# Substitutions in a minibinder against a Megasphaera nuclease domain protein

The target is a PD-(D/E)XK nuclease domain-containing protein from Megasphaera.

Target sequence: MFDDLLSGNGKAFSELLGGYLRDLVSVYDTANKESFYHGFVLGMTALFVSDYIIESNRESGYSRFDLAIIPKDVSKAGVIMEFKVASREADMAAKAKEALQQIEEREYVTEFRQRGIQRVWKYGIAFCGKKILAFQGPMC

Starting binder: DEDEKEKKAKKIVKKLMKKNKKFKKLSKKKYKYPEKIFYKILLLFDDDDLKDGIKLVYYFFKILFR

A model of the two together, with the target as the first chain:
Amino acid sequence: MFDDLLSGNGKAFSELLGGYLRDLVSVYDTANKESFYHGFVLGMTALFVSDYIIESNRESGYSRFDLAIIPKDVSKAGVIMEFKVASREADMAAKAKEALQQIEEREYVTEFRQRGIQRVWKYGIAFCGKKILAFQGPMC
Amino acid sequence: DEDEKEKKAKKIVKKLMKKNKKFKKLSKKKYKYPEKIFYKILLLFDDDDLKDGIKLVYYFFKILFR
């Protein structure tokens, strides 16, 4: 799961993460709210991804990214993620694209460049109920 | 009141960690900074939704001891 995320295989990452989400939702009654999905991804990445710094909801100039995975080894790639919740499954693709466009427009990669990190994977991620859809942007 | 919300979240996490002796043992070995991650998760939830955040933290307790 995390090797896929860190190497730019967003499809494999989101498929495996979806298994954990389905398990979580079937055990706990959850709301279709961004805070729940945001906390889920934050916990999954921060508890199980060593050698990285996990930043969440950090303001950077005039904007704020949802989640960044920052390598302690600056030669490795970083990850930035933006989350959207779709009210319907049919809207998930549009929401994932919107999230990815937000990463590009707000230039969140500058946070990584300030730390000396040159390669960053960008993911726009949509949630609807138990489902996840991740769109992957070009490597900066 | 970000300071007050943060203090509340830290208190909740401390109580959860105190009740879970197995988690203290595990956090010494592999899963560094679990308290910090857990209260950061709780900070994502408004007071009305805080119980959903606590359920999510408890889910991660289950995964860690699996």

All structures and outcomes here are computed predictions, with no experimental check.

## Y31W, F45L, Y59M, I63T

This variant ranked far worse than the starting binder, which remained the working design. Binder Y31 and I63 had rested against target F48, F45 against target S35 and F36, and Y59 had hydrogen-bonded to the target's Y20 backbone. The variant could not be placed reliably, leaving no way to single out a substitution.

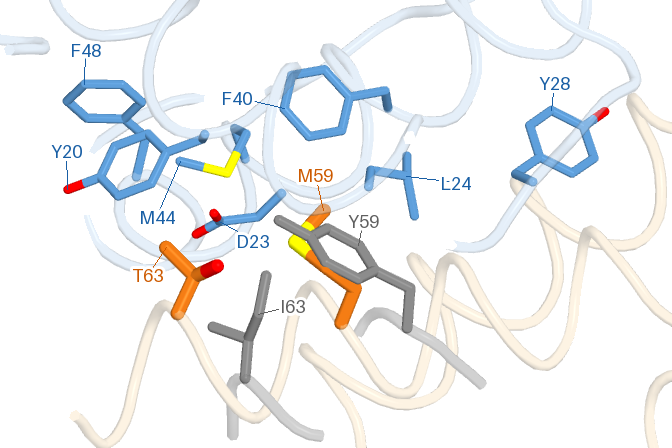
Y59M and I63T near target Y20, L24 and F48, with old side chains gray, new ones orange and target residues blue. Each close-up shows one of several predicted models, with close polar atoms joined by dashes; the discussion ignores those that don't recur across predictions.

## L56M, Y59F, I63L

These fourth-helix substitutions were predicted to be neutral and were not kept. Binder M56 still lay against target G39 and F40. F59 lost the hydroxyl's hydrogen bond but stayed on target L24, while L63 moved from target F48 to Y20 and M44. Similar hydrophobic side chains seemed interchangeable here.

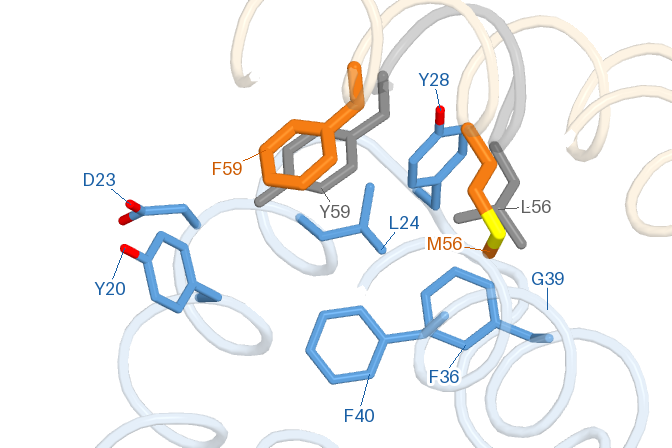
L56M and Y59F beside target Y20, L24, F36 and F40.

## E2Y, K30E, Y33Q, F60H

The result was a predicted gain, and this became the working design. Only position 60, in the binder's fourth helix, touched the target consistently. Phenylalanine had contacted target F40, G43, M44 and L47. Histidine gave up L47 but added hydrogen bonds to the F40 and M44 backbone. A ring that both packs and hydrogen-bonds may suit this spot, though the binder also shifted and F60H was never tested alone.

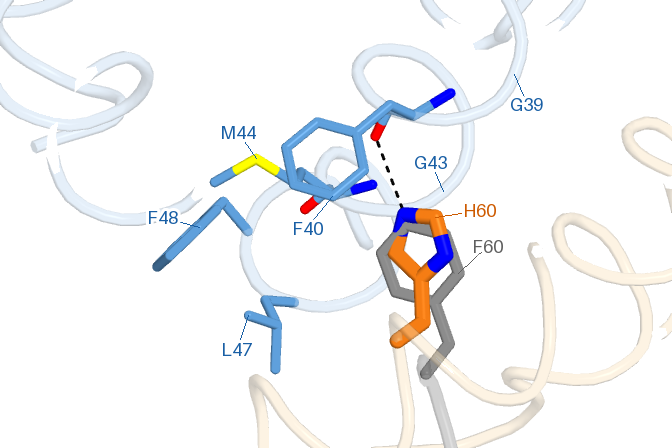
F60H against target F40, G43, M44 and L47.

## Y31R, L56K, L64N

This set ranked far worse and was dropped. Binder Y31 and L64 had covered target L47, and L56 had sat against target F36, G39 and F40. No dependable binding mode emerged, plausibly because charged or polar groups now faced a greasy surface.

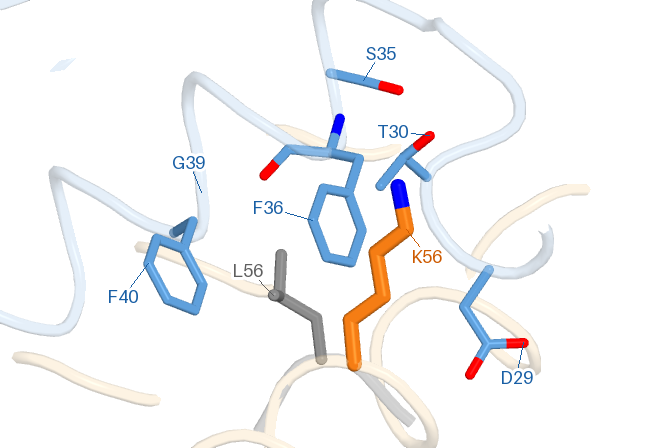
L56K near target F36, G39 and F40, with the variant overlaid on the earlier pose.

## I41L, L43Y, D46Y, R66Y

Weaker binding was predicted, so the working design stood. The binder sat differently: its third-helix position 41 kept target L42 but lost G39 and G43, and terminal position 66 left target Y20 and L24. Positions 43 and 46 had no lasting contact before or after. The lost packing may explain the result.

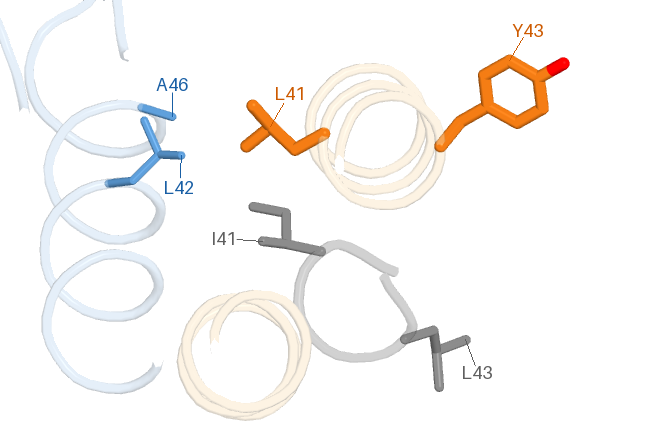
I41L and L43Y near target L42 and A46, with the old binder overlaid on the new pose.

## F45Y, Y59F, R66Q

The ranking hardly moved, and nothing was carried forward. Binder Y45 touched target S35 as phenylalanine had. F59 stayed on target L24 but lost hydrogen bonds to S26 and D29, and Q66 let go of target Y20 and L24. Those contacts appeared dispensable in this combination.

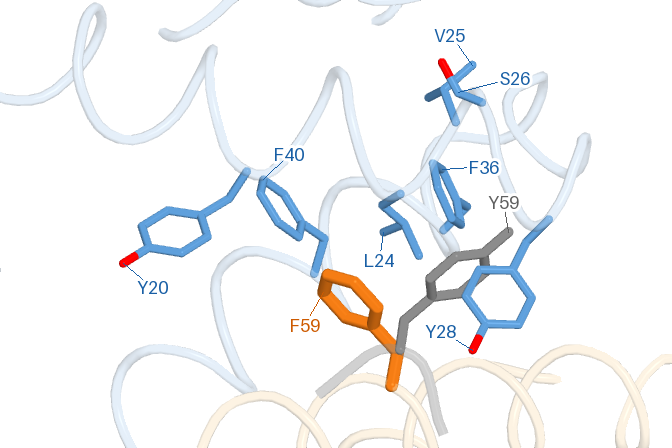
Y59F among target L24, V25, S26 and Y28.

## K19A, P34L, K51D, I63L

Predicted to bind more tightly, this variant became the working design. Binder L34 reached target A46, where proline had made no stable contact, and leucine also generally favors a helix. L63 traded target L24 and F40 for M44 while keeping Y20. Positions 19 and 51 stayed off the interface. The binder shifted, bringing its K40 into a salt bridge with target E59. I63L had already appeared in a neutral variant, so P34L is a tempting but unproven explanation.

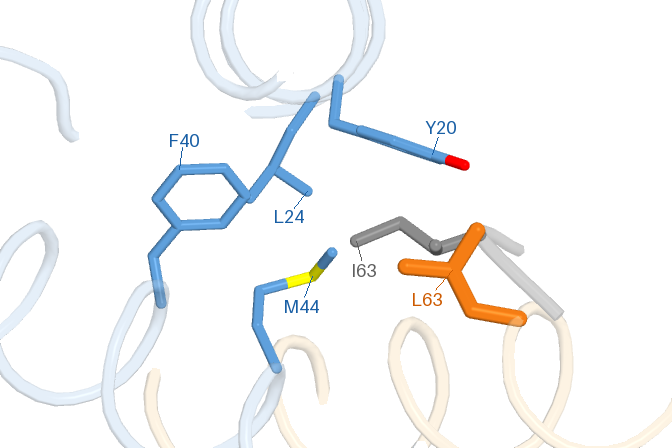
I63L beside target Y20, L24, F40 and M44.

## F45Q, D52R, K55R, L64K

These substitutions were predicted to be deleterious and were discarded. Binder Q45 exchanged packing against target S35 and F36 for a hydrogen bond to the S35 backbone, and K64 only grazed target L47. R55 formed a salt bridge with target D29, but R52 brought positive charge near target K33. The new polar contacts apparently did not repay the lost hydrophobic ones.

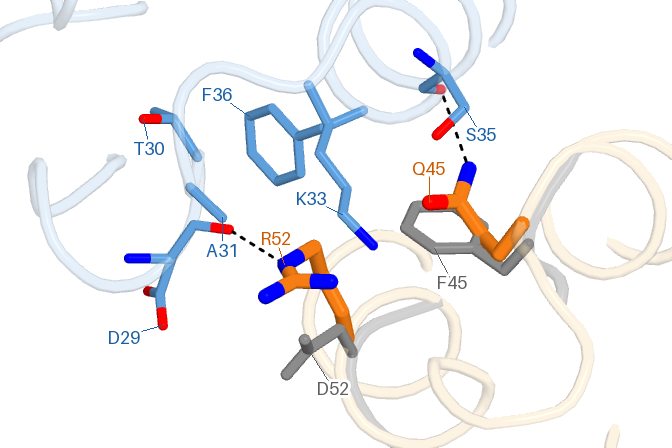
D52R and F45Q near target D29, K33, S35 and F36.

## K40E, F45E, D49N, L63W

This variant ranked worse and was set aside. Binder E40 and N49 lost the salt bridges to target E59 and K33, respectively. E45 paired with K33 instead, but abandoned target S35 and F36. The bulky W63 merely brushed target Y20 and D23, no longer reaching M44. Any of these could have contributed.

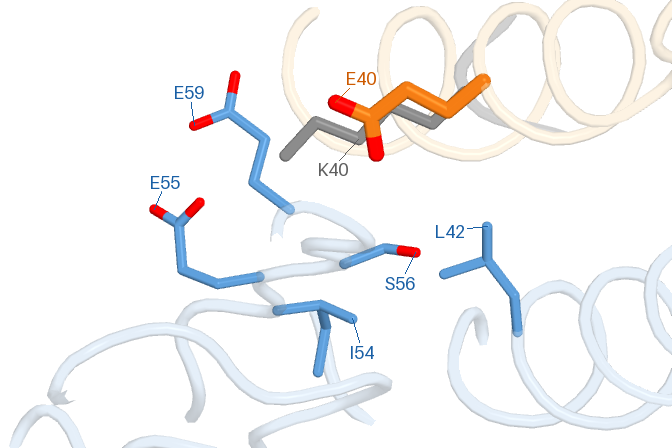
K40E near target L42, S56 and E59.

## Y39E, F45V, L63D

A large predicted loss left the working design unchanged, and the variant had no trustworthy placement. Binder Y39 had been off the interface. Valine probably could not replace F45's ring against target F36, and aspartate was a poor chemical match for target Y20 and M44, where L63 had rested.

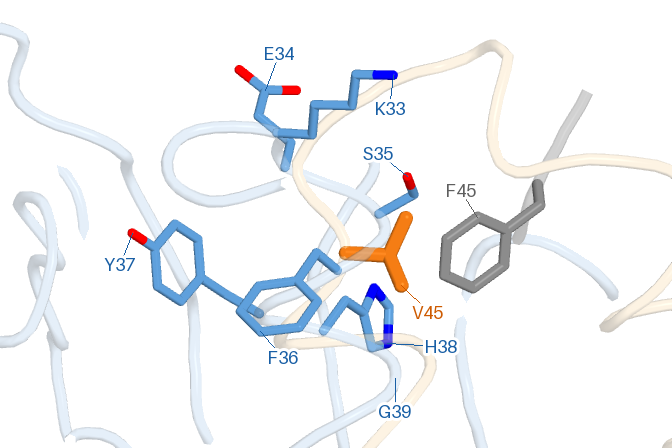
F45V near target S35 and F36, with the variant overlaid on the earlier pose.

## K22G, K40D, D48E

This combination ranked better and became the working design. Binder D40 gave up the salt bridge to target E59 and only skimmed target L42 and S56, much as E40 had, so that bridge was evidently not essential. Positions 22 and 48 made no regular contact. Elsewhere, binder K36 paired with target E55, Q33 hydrogen-bonded to target K72, and E30 met target S50. These indirect changes may account for the predicted gain.

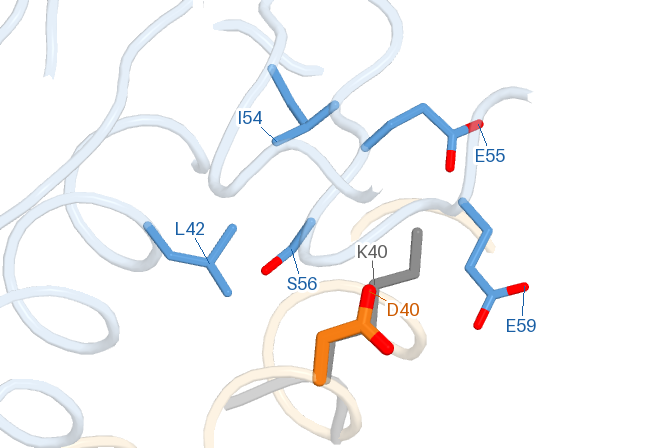
K40D near target L42, S56 and E59.

## Q33K, L56M, H60P

Predicted binding was much weaker, and the variant was dropped. Binder K33 lost glutamine's hydrogen bond to target K72, while M56 kept leucine's contacts. P60 touched target G43 and L47 but lost F40 and M44, including the hydrogen bond to F40. Proline can also disrupt the fourth helix, making it the likeliest cause, though not an isolated one.

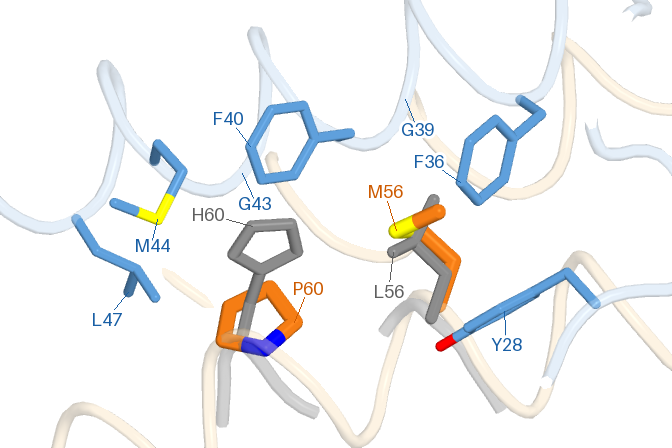
L56M and H60P facing target F36, F40, G43 and M44.

## Q33M, L44A, F45D, L56P

This set ranked far worse and was not kept. Binder L44, F45 and L56 had together covered target S35, F36, H38, G39 and F40, and Q33 had hydrogen-bonded to target K72. No reliable complex was predicted. Stripping those hydrophobic side chains while putting proline in a helix probably removed too much support.

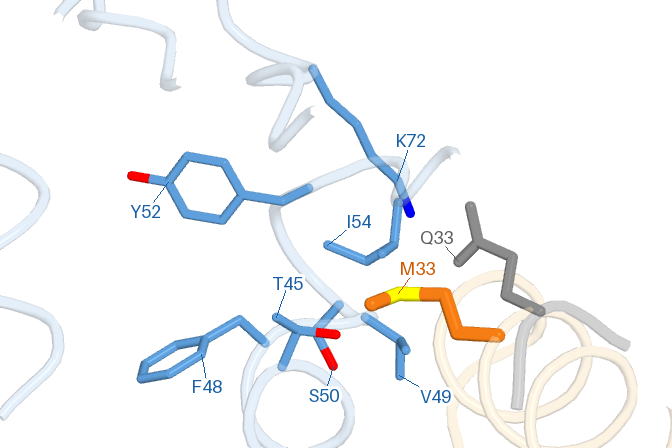
Q33M near target V49 and K72, with the variant overlaid on the earlier pose.

## Q33M, L34T, F45L

The outcome was a predicted loss, so the working design stayed. Binder M33 lay against target V49 and I53 but lost the hydrogen bond to K72. T34, like leucine in the working design, made only glancing contact with target A46 and V49. L45 kept target S35 and F36 but lost T30, suggesting that leucine covers this patch less fully.

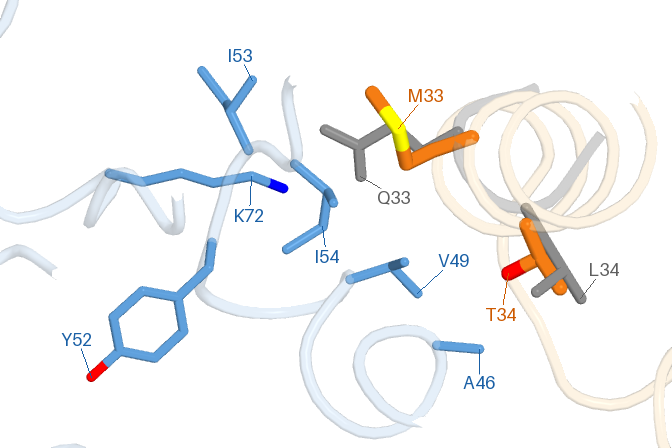
Q33M and L34T near target A46, V49, I53 and K72.

## F45W, D52K

The pair ranked worse and was discarded. Binder W45 retained target S35 and F36 but not T30. D52 had hydrogen-bonded to target T30 and the D29 and T30 backbone, whereas K52 kept just a backbone hydrogen bond with target Y28. Aspartate's short hydrogen-bond acceptor seems to fit this target loop despite the like charge of D29. However, both basic replacements at 52 came with a change at 45.

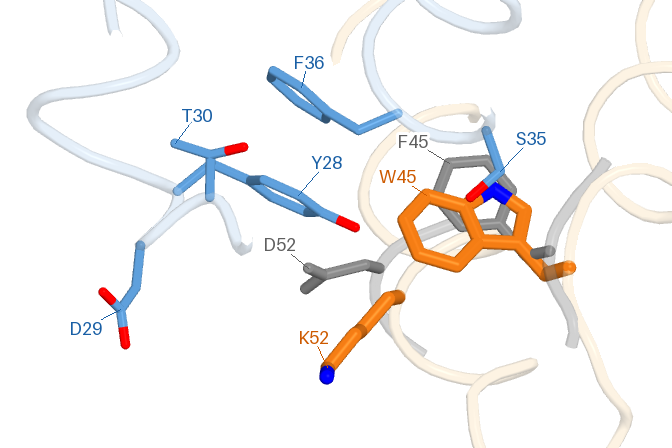
D52K and F45W beside target Y28, D29, T30 and F36.

## K32D, Y58K

These substitutions were predicted to be beneficial and were carried forward. Neither binder position, in the third and fourth helices respectively, touched the target consistently before or after. Binder L34 settled against target V49, while Q33 lost its hydrogen bond to target K72. The contacts do not explain the improvement.

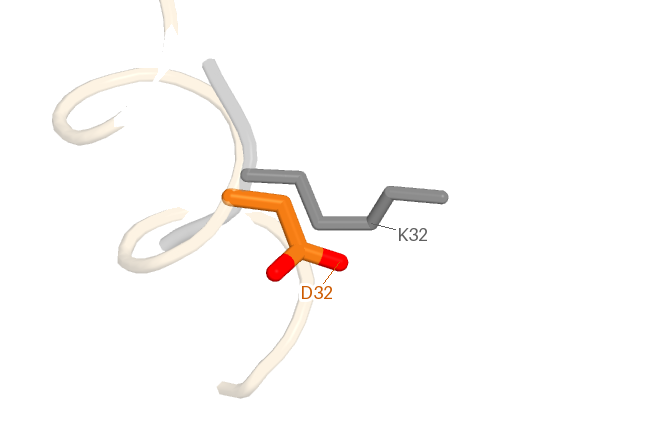
K32D, with no target residue close enough to be drawn.

## The final design

That last variant was the best overall and ranked far better than the start, with a confidently predicted interface. It carried E2Y, K19A, K22G, K30E, K32D, Y33Q, P34L, K40D, D48E, K51D, Y58K, F60H and I63L.

Final binder: DYDEKEKKAKKIVKKLMKANKGFKKLSKKEYDQLEKIFYDILLLFDDEDLDDGIKLVKYHFKLLFR

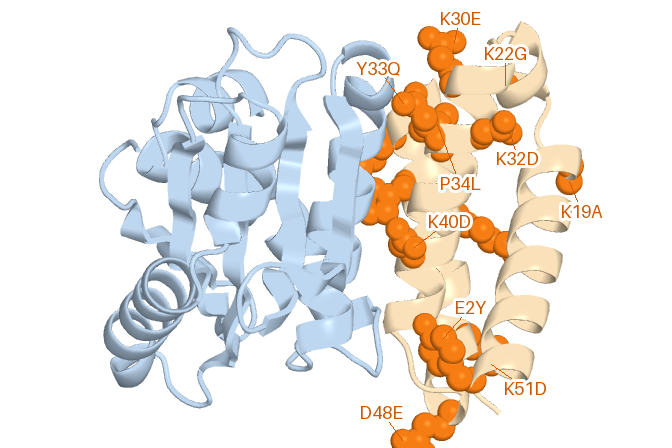
The final complex, with the target pale blue, the binder pale orange and side chains that differ from the start as orange spheres.

## What this target wants from a binder

The predictions favor hydrophobic coverage of the target's helical surface from S35 to V49. Binder L34, I37, I41 and L44 supplied it from the third helix, and L56, L63 and L64 from the fourth. Methionine was tolerated at 56 in one combination, as were tyrosine at 45, against target S35, and phenylalanine at 59, against target L24. Otherwise, F45 and Y59 are best kept.

Polar side chains are favored where they have partners: binder H60 at the target's F40 backbone, D52 at target D29 and T30, and Q33 near target V49. Binder D49 and K36 supplied salt bridges to target K33 and E55.

The predictions argue against proline in the fourth helix, charges at binder positions 45, 56, 63 or 64, basic residues at 52, and tryptophan or arginine at 31. Because substitutions always came in groups, these preferences remain inferences.